The target is a YafQ family toxin from a type II toxin-antitoxin system of Agrilactobacillus fermenti, possibly a single domain of the full protein. The site on it combined a largely helical surface with neighbouring strands, and the binder was a 116-residue nanobody.

Target sequence: MIIKRANSFKRQYKKLKKSGYNMTLLDQAIAAVYYNDRPILKKLKDHPLRGKFNGDRELHIQGDWLLRYNIDADRLTLLLLATGTHRNVLGIE

Starting nanobody: QVQLQESGGGLVQAGGSLRLSCAASGNVSTINLSGWYRQAPGKEREFVAGIYSAGTTYADSVKGRFTISRDNAKNTVYLQMNSLKPEDTAVYYCAALSIEDVKEYWGQGTQVTVSS

Predicted complex (target, then binder):
């Protein structure tokens, strides 16, 4: 499976890293998605999104920190879409 | 840059055991996850086992028989293969992934042949 990153994800990742966030937690979550580690994903409250983001999934890294992603089964691709606060990831909350 | 070197493959009787090793060199601190894949003749490469900081995962066909582990001091990932079956015959590839760099690294593969 190939990983690709949206431009928004790249910018948000860099901002979090420069702000001193524990990026090991994000990398752990991404690896759990990559390996489809069900027990870990359950702990992170991984779930599908609806409406505007229909087809995407999100999980909770810690506190207000989210990861939004999509898996394109046809291209065997994990697309990392956004990470950060609910507002940064979902644009509303 | 990361380089991966597999070893430990060979010929073994059904029911036997082998231990594969994958030694990593180079910028090994950038690796977030490692795994084993296999490809039998005429088949697509398939996932076998994976390891990362939060745990391990296995393909259903190898659960209970194979164990992936890591020695951080040696930067080496292992695949202990027990209760081998002829269906396990394949070239086994080690892979590693850096999430930040979005880079996949692959070894050259090691042949495992299980005779009945």

Numbering runs sequentially along each chain, with no antibody scheme. Nothing was measured: every structure was computed, and each change in binding reflects how a prediction model judged the variant's interface.

At the start, the nanobody's CDR1 and CDR2 lay against the target's helical stretch around Asp27 to Tyr35, while CDR3 reached Ile3, Arg5, Tyr13 and Lys17. Each trial made substitutions in the parent, meaning the best design so far.

The first trial, Y52H/S53L, was predicted to be severely damaging. In the parent's CDR2, Tyr52 packed against the target's Ala31, Ala32 and Tyr35 and hydrogen-bonded to Asp37, while Ser53 hydrogen-bonded to Gln28. The variant had no reliable pose, but histidine's shorter reach and leucine's lack of a hydroxyl were both plausible causes.

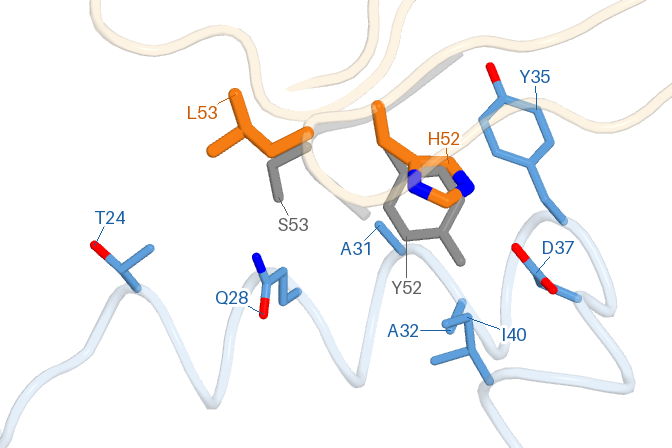
Y52H/S53L overlaid on the parent's pose near target Gln28, Tyr35 and Asp37, with old side chains gray, new ones orange and target residues blue. In every panel, a dashed line is a polar contact in that particular model; the text goes by what most predictions agree on, which may be fewer bonds.

With N32H/S53D, predicted affinity decreased. His32 in CDR1 still hydrogen-bonded to the target's Asp27, and Asp53 bonded to Gln28 through a backbone contact. A negative charge near Asp27 may have been unwelcome.

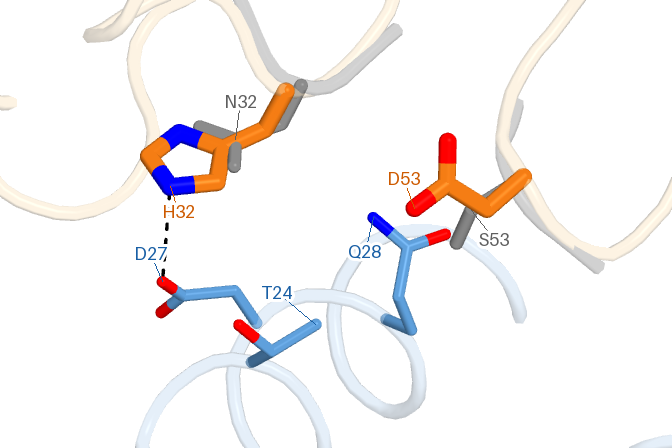
N32H/S53D with target Thr24, Asp27 and Gln28.

S53Y/T57M also underperformed in silico. Tyr53 packed on the target's Gln28 without serine's hydrogen bond, and Met57 in CDR2 touched Asp37 but lost threonine's contact with Tyr35. A new hydrogen bond from the binder's Glu104 to target Tyr34 evidently did not compensate.

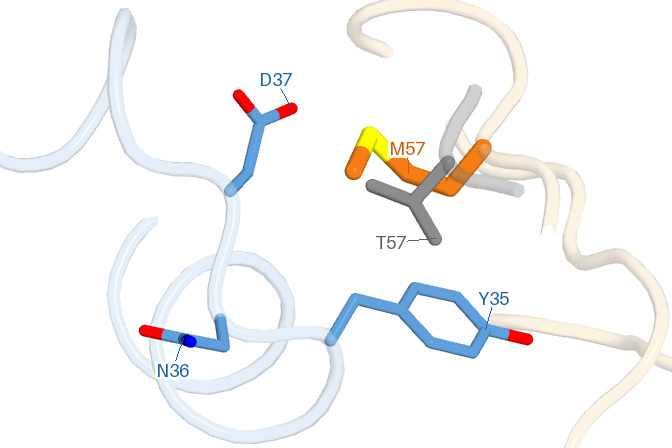
T57M with target Tyr35, Asn36 and Asp37.

V102L/E104Q, in CDR3, was predicted to be tolerated, scoring about level with the parent. Leu102 added the target's Lys4 to valine's contacts with Ile3 and Arg5, and Gln104 hydrogen-bonded to Tyr34, which glutamate had only grazed. Extra contacts brought no clear benefit, and the parent stayed.

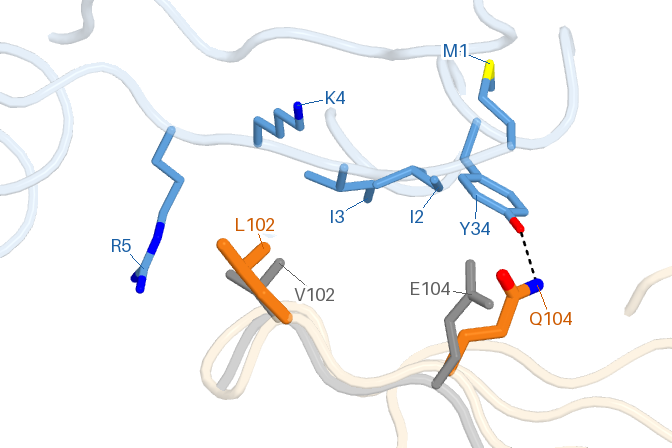
V102L/E104Q with target Ile3, Lys4, Arg5 and Tyr34.

L33V/T56H was predicted to bind more weakly. Val33 in CDR1 met the same target residues as leucine, Ala31, Tyr34 and Tyr35, though a shorter, β-branched side chain may have fitted them less well. His56 lost threonine's faint contact with Asp37.

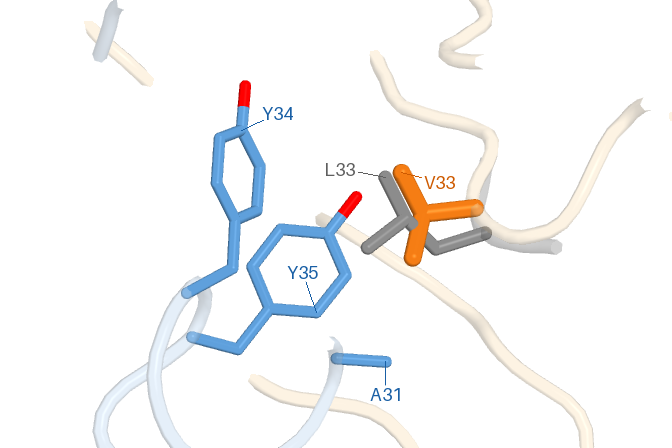
L33V with target Ala31, Tyr34 and Tyr35.

For S34K/Y52F, predicted affinity fell sharply, and no dependable pose emerged. Phenylalanine lacked the hydroxyl that suited the binder's Tyr52 to bonding with target Asp37. Lysine, meanwhile, put a long, charged chain where Ser34 had made a backbone hydrogen bond to target Tyr35. Either could have been responsible.

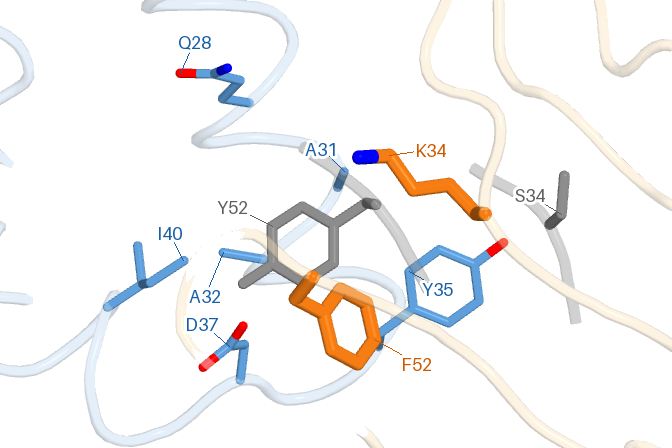
S34K/Y52F with target Ala31, Ala32, Tyr35 and Asp37.

A54S/V102I scored below the parent. In CDR2, Ser54 exchanged alanine's packing on the target's Ile40 for a hydrogen bond to Gln28, while Ile102 kept the contacts with Ile3 and Arg5. Trading a nonpolar contact for a polar one may have been costly.

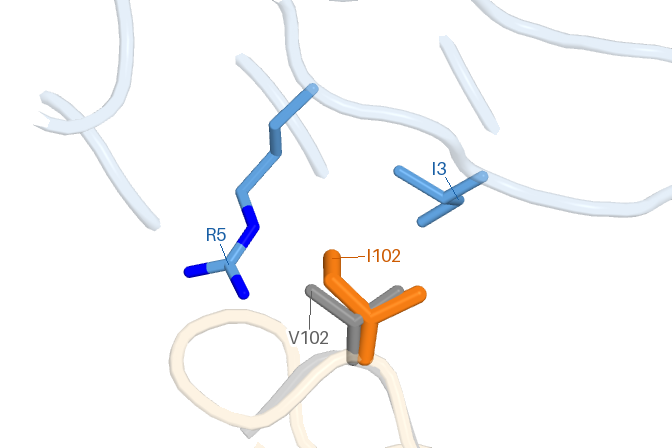
V102I with target Ile3 and Arg5.

I51H/I99Y was predicted to bind far more weakly, and the model could not place it with confidence. The binder's Ile99 had packed against target Asp27, Ile30 and Ala31, where tyrosine was perhaps too large. Ile51 had scarcely reached Tyr35, so any harm from histidine may have arisen within the nanobody's fold.

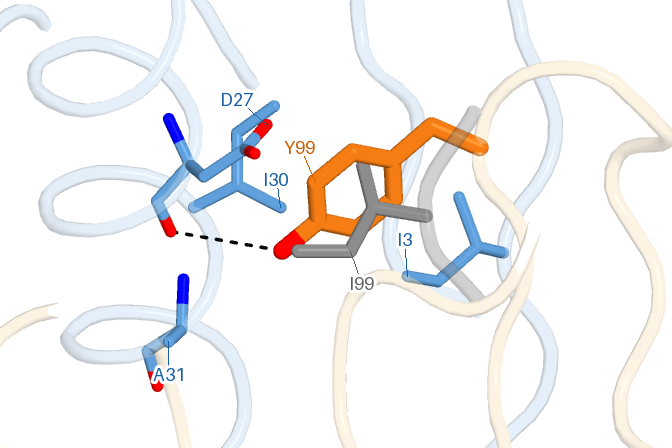
I99Y with target Ile3, Asp27, Ile30 and Ala31.

N32Y/I51Y underperformed badly in silico, again without a settled pose. Bulky rings replaced both the binder's Asn32, a compact hydrogen-bond partner for target Asp27, and the mostly uninvolved Ile51. Crowding was a reasonable guess.

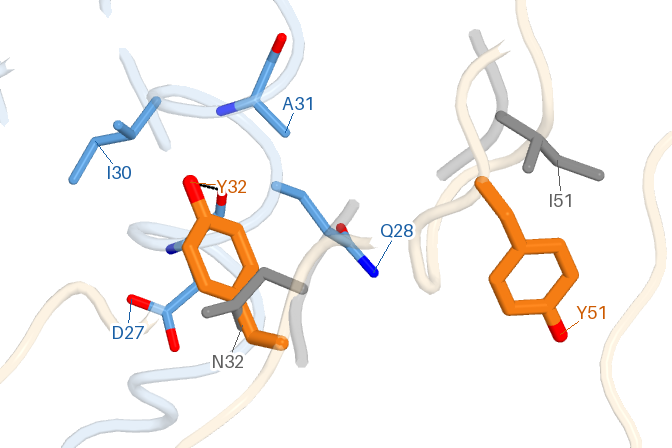
N32Y/I51Y with target Asp27, Gln28, Ile30 and Ala31.

Predicted affinity dropped steeply with L97W/E100I, which yielded no trustworthy pose. In CDR3, Leu97 had packed on the target's Ile3 and Tyr34, while Glu100 had touched Tyr13, made a backbone hydrogen bond to Arg5 and formed a salt bridge with Lys17. Isoleucine could not pair with that lysine, and tryptophan may have overfilled leucine's space.

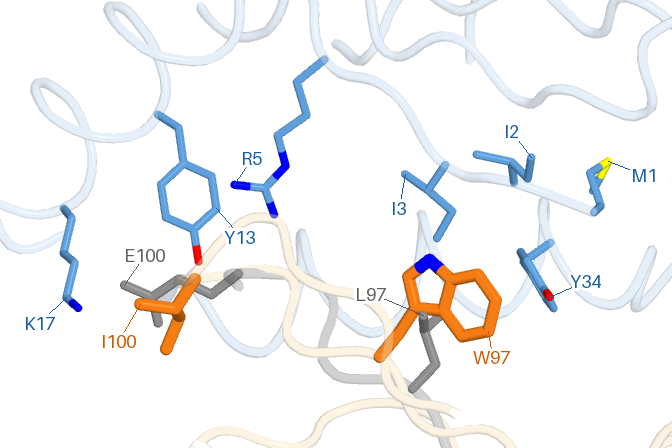
L97W/E100I with target Ile3, Arg5, Tyr13, Lys17 and Tyr34.

G35D/Y52V was likewise predicted to be severely damaging, leaving the pose uncertain. Valine removed the ring and hydroxyl of the binder's Tyr52. Aspartate added bulk and charge at the binder's Gly35, which had only brushed target Tyr35 and may have had little room.

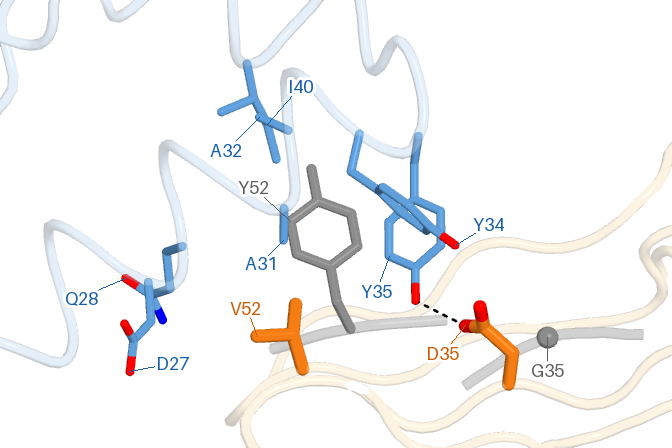
G35D/Y52V with target Ala31, Ala32, Tyr34 and Tyr35.

L33F/L97V was predicted to bind more tightly and became the parent. Phe33 kept the contacts with target Ala31, Tyr34 and Tyr35, and Val97 those with Ile3 and Tyr34. Elsewhere, the binder's Tyr52 reached Gln28, Val102 reached Lys4, and Glu104 hydrogen-bonded to Tyr34. An aromatic ring may have suited the target's tyrosines, with the smaller valine making room, although neither substitution was tested alone.

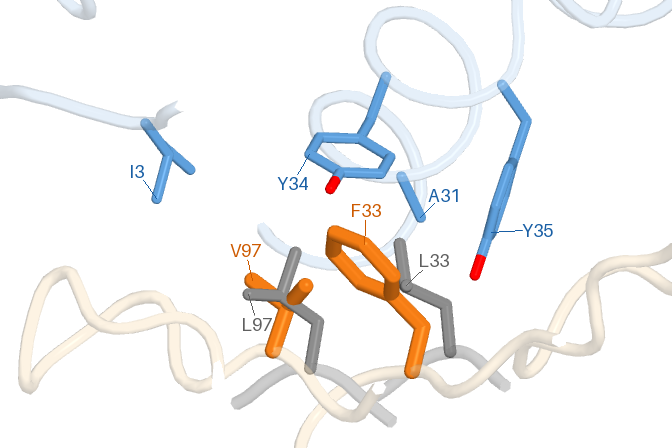
L33F/L97V with target Ile3, Ala31, Tyr34 and Tyr35.

Predicted affinity increased with G55N/V102A, and this pair was also carried forward. Asn55 in CDR2 only grazed the target's Ile40, and Ala102 kept Arg5 while losing Ile3 and Lys4. The binder's Ala54 and Val97 lost contact with Gln28 and Ile3, respectively, but Glu104 now packed on target Met1 and hydrogen-bonded to its backbone. A smaller residue at 102 may have let CDR3 settle differently.

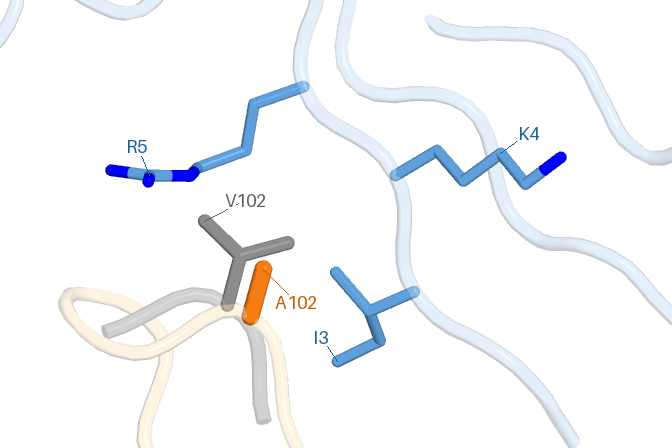
V102A with target Ile3, Lys4 and Arg5.

T57G/I99L scored far below the new parent and had no convincing pose. Glycine removed the side chain with which the binder's Thr57 packed on target Tyr35 and Asp37. Leucine preserved the size of Ile99 but changed its branching against Asp27 and Ile30, so shape may have mattered.

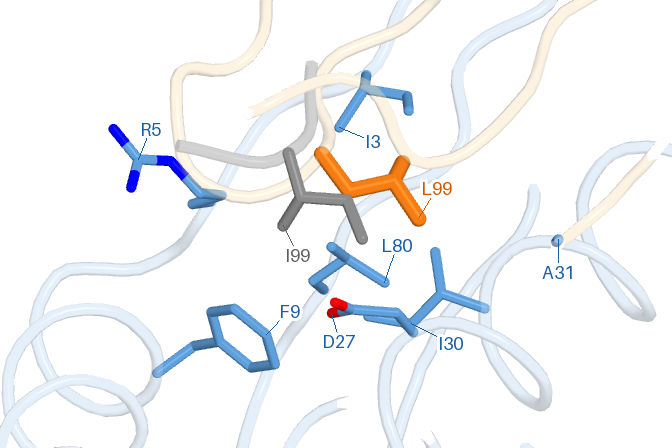
I99L overlaid on the parent's pose near target Asp27, Ile30 and Ala31.

F33I/A102F was predicted to bind much more weakly. Ile33 retained phenylalanine's partners, and Phe102 spread across the target's Ile3, Arg5, Phe9 and Leu80. However, the binder's Glu100 lost its backbone hydrogen bond to Arg5, Glu104 lost its packing on Met1, and Tyr52 lost Gln28. The new ring may have displaced CDR3, or the ring at 33 may have been missed.

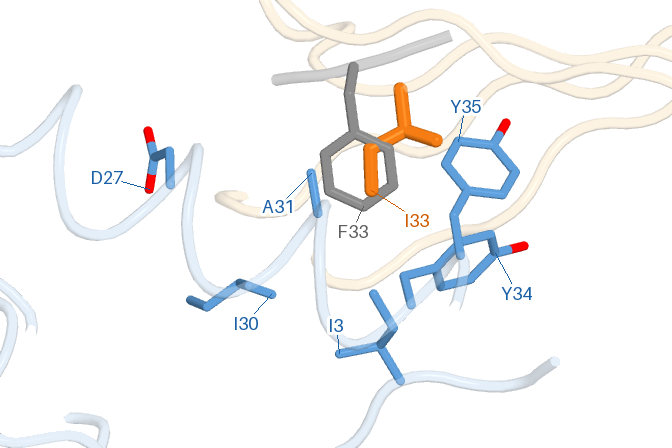
F33I with target Ala31, Tyr34 and Tyr35.

Y52R/A102M caused a large decrease in predicted affinity, with no reliable pose. Arginine could in principle have paired with the target's Asp37, but probably could not reproduce tyrosine's flat packing over Ala31, Ala32 and Tyr35. Methionine also returned bulk to the binder's position 102, near target Arg5.

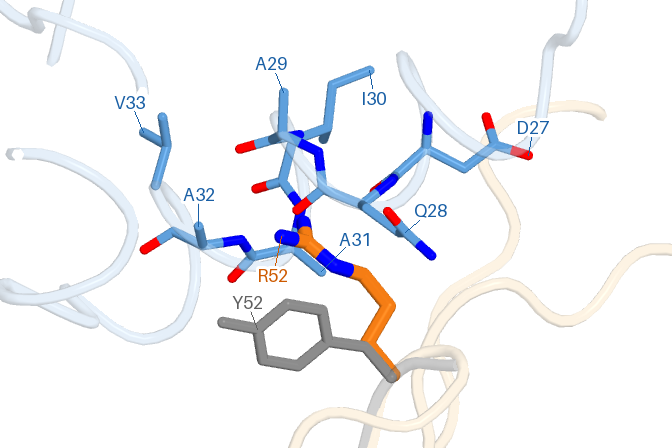
Y52R overlaid on the parent's pose near target Gln28, Ala31 and Ala32.

S53G/D101E outperformed the parent in silico and was kept. Gly53 gave up serine's hydrogen bond and barely reached the target's Gln28, while CDR3 position 101 made no steady contact before or after. The binder's Ala102 gained packing on Ile3. These contacts did little to explain the result, though glycine may have eased the CDR2 turn.

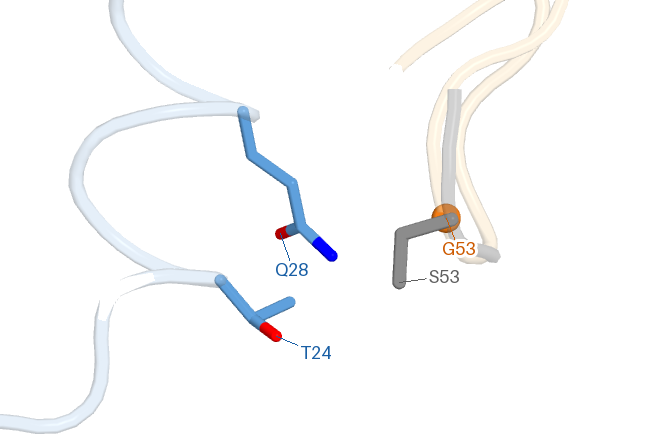
S53G with target Thr24 and Gln28.

This variant was the best overall. It carried L33F, S53G, G55N, L97V, D101E and V102A, had a confidently modelled interface, and was predicted to bind far more tightly than the starting nanobody.

Final nanobody: QVQLQESGGGLVQAGGSLRLSCAASGNVSTINFSGWYRQAPGKEREFVAGIYGANTTYADSVKGRFTISRDNAKNTVYLQMNSLKPEDTAVYYCAAVSIEEAKEYWGQGTQVTVSS

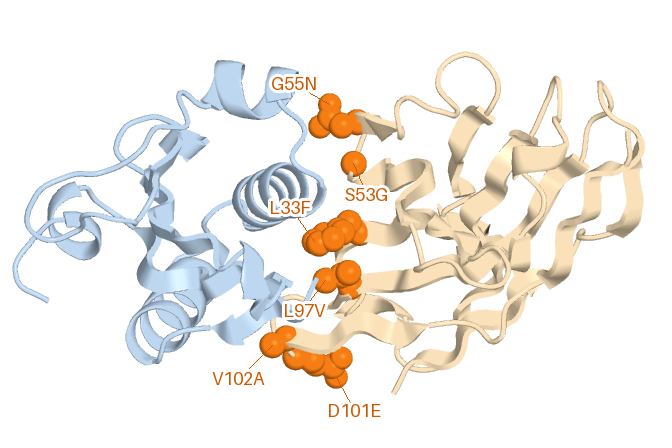
The final complex, with the target pale blue, the binder pale orange and side chains that differ from the start as orange spheres.

Since substitutions came in pairs, preferences at single positions remained inferences. The predictions favored aromatic packing on the target's Ala31, Tyr34 and Tyr35 patch, supplied by the binder's Phe33 and Tyr52, with the latter also hydrogen-bonding to Asp37. Framework Phe47, Thr57 and backbone bonds from Ser34 and Gly35 further surrounded target Tyr35. They also favored Asn32 as a compact partner for target Asp27, a branched hydrophobic Ile99 against Ile30, an acidic Glu100 opposite Lys17, and Glu104 bonding to Met1 and Tyr34, with backbone bonds tying CDR3 to Arg5.

Small residues were preferred at binder positions 53, 97 and 102, although leucine at 102 appeared tolerable. The predictions argued against replacing Tyr52, Ile99 or Ile51, against β-branched residues at 33, and against enlarging 53 or putting large rings at 97 or 102. A residue that touched more of this target did not necessarily make a better predicted binder.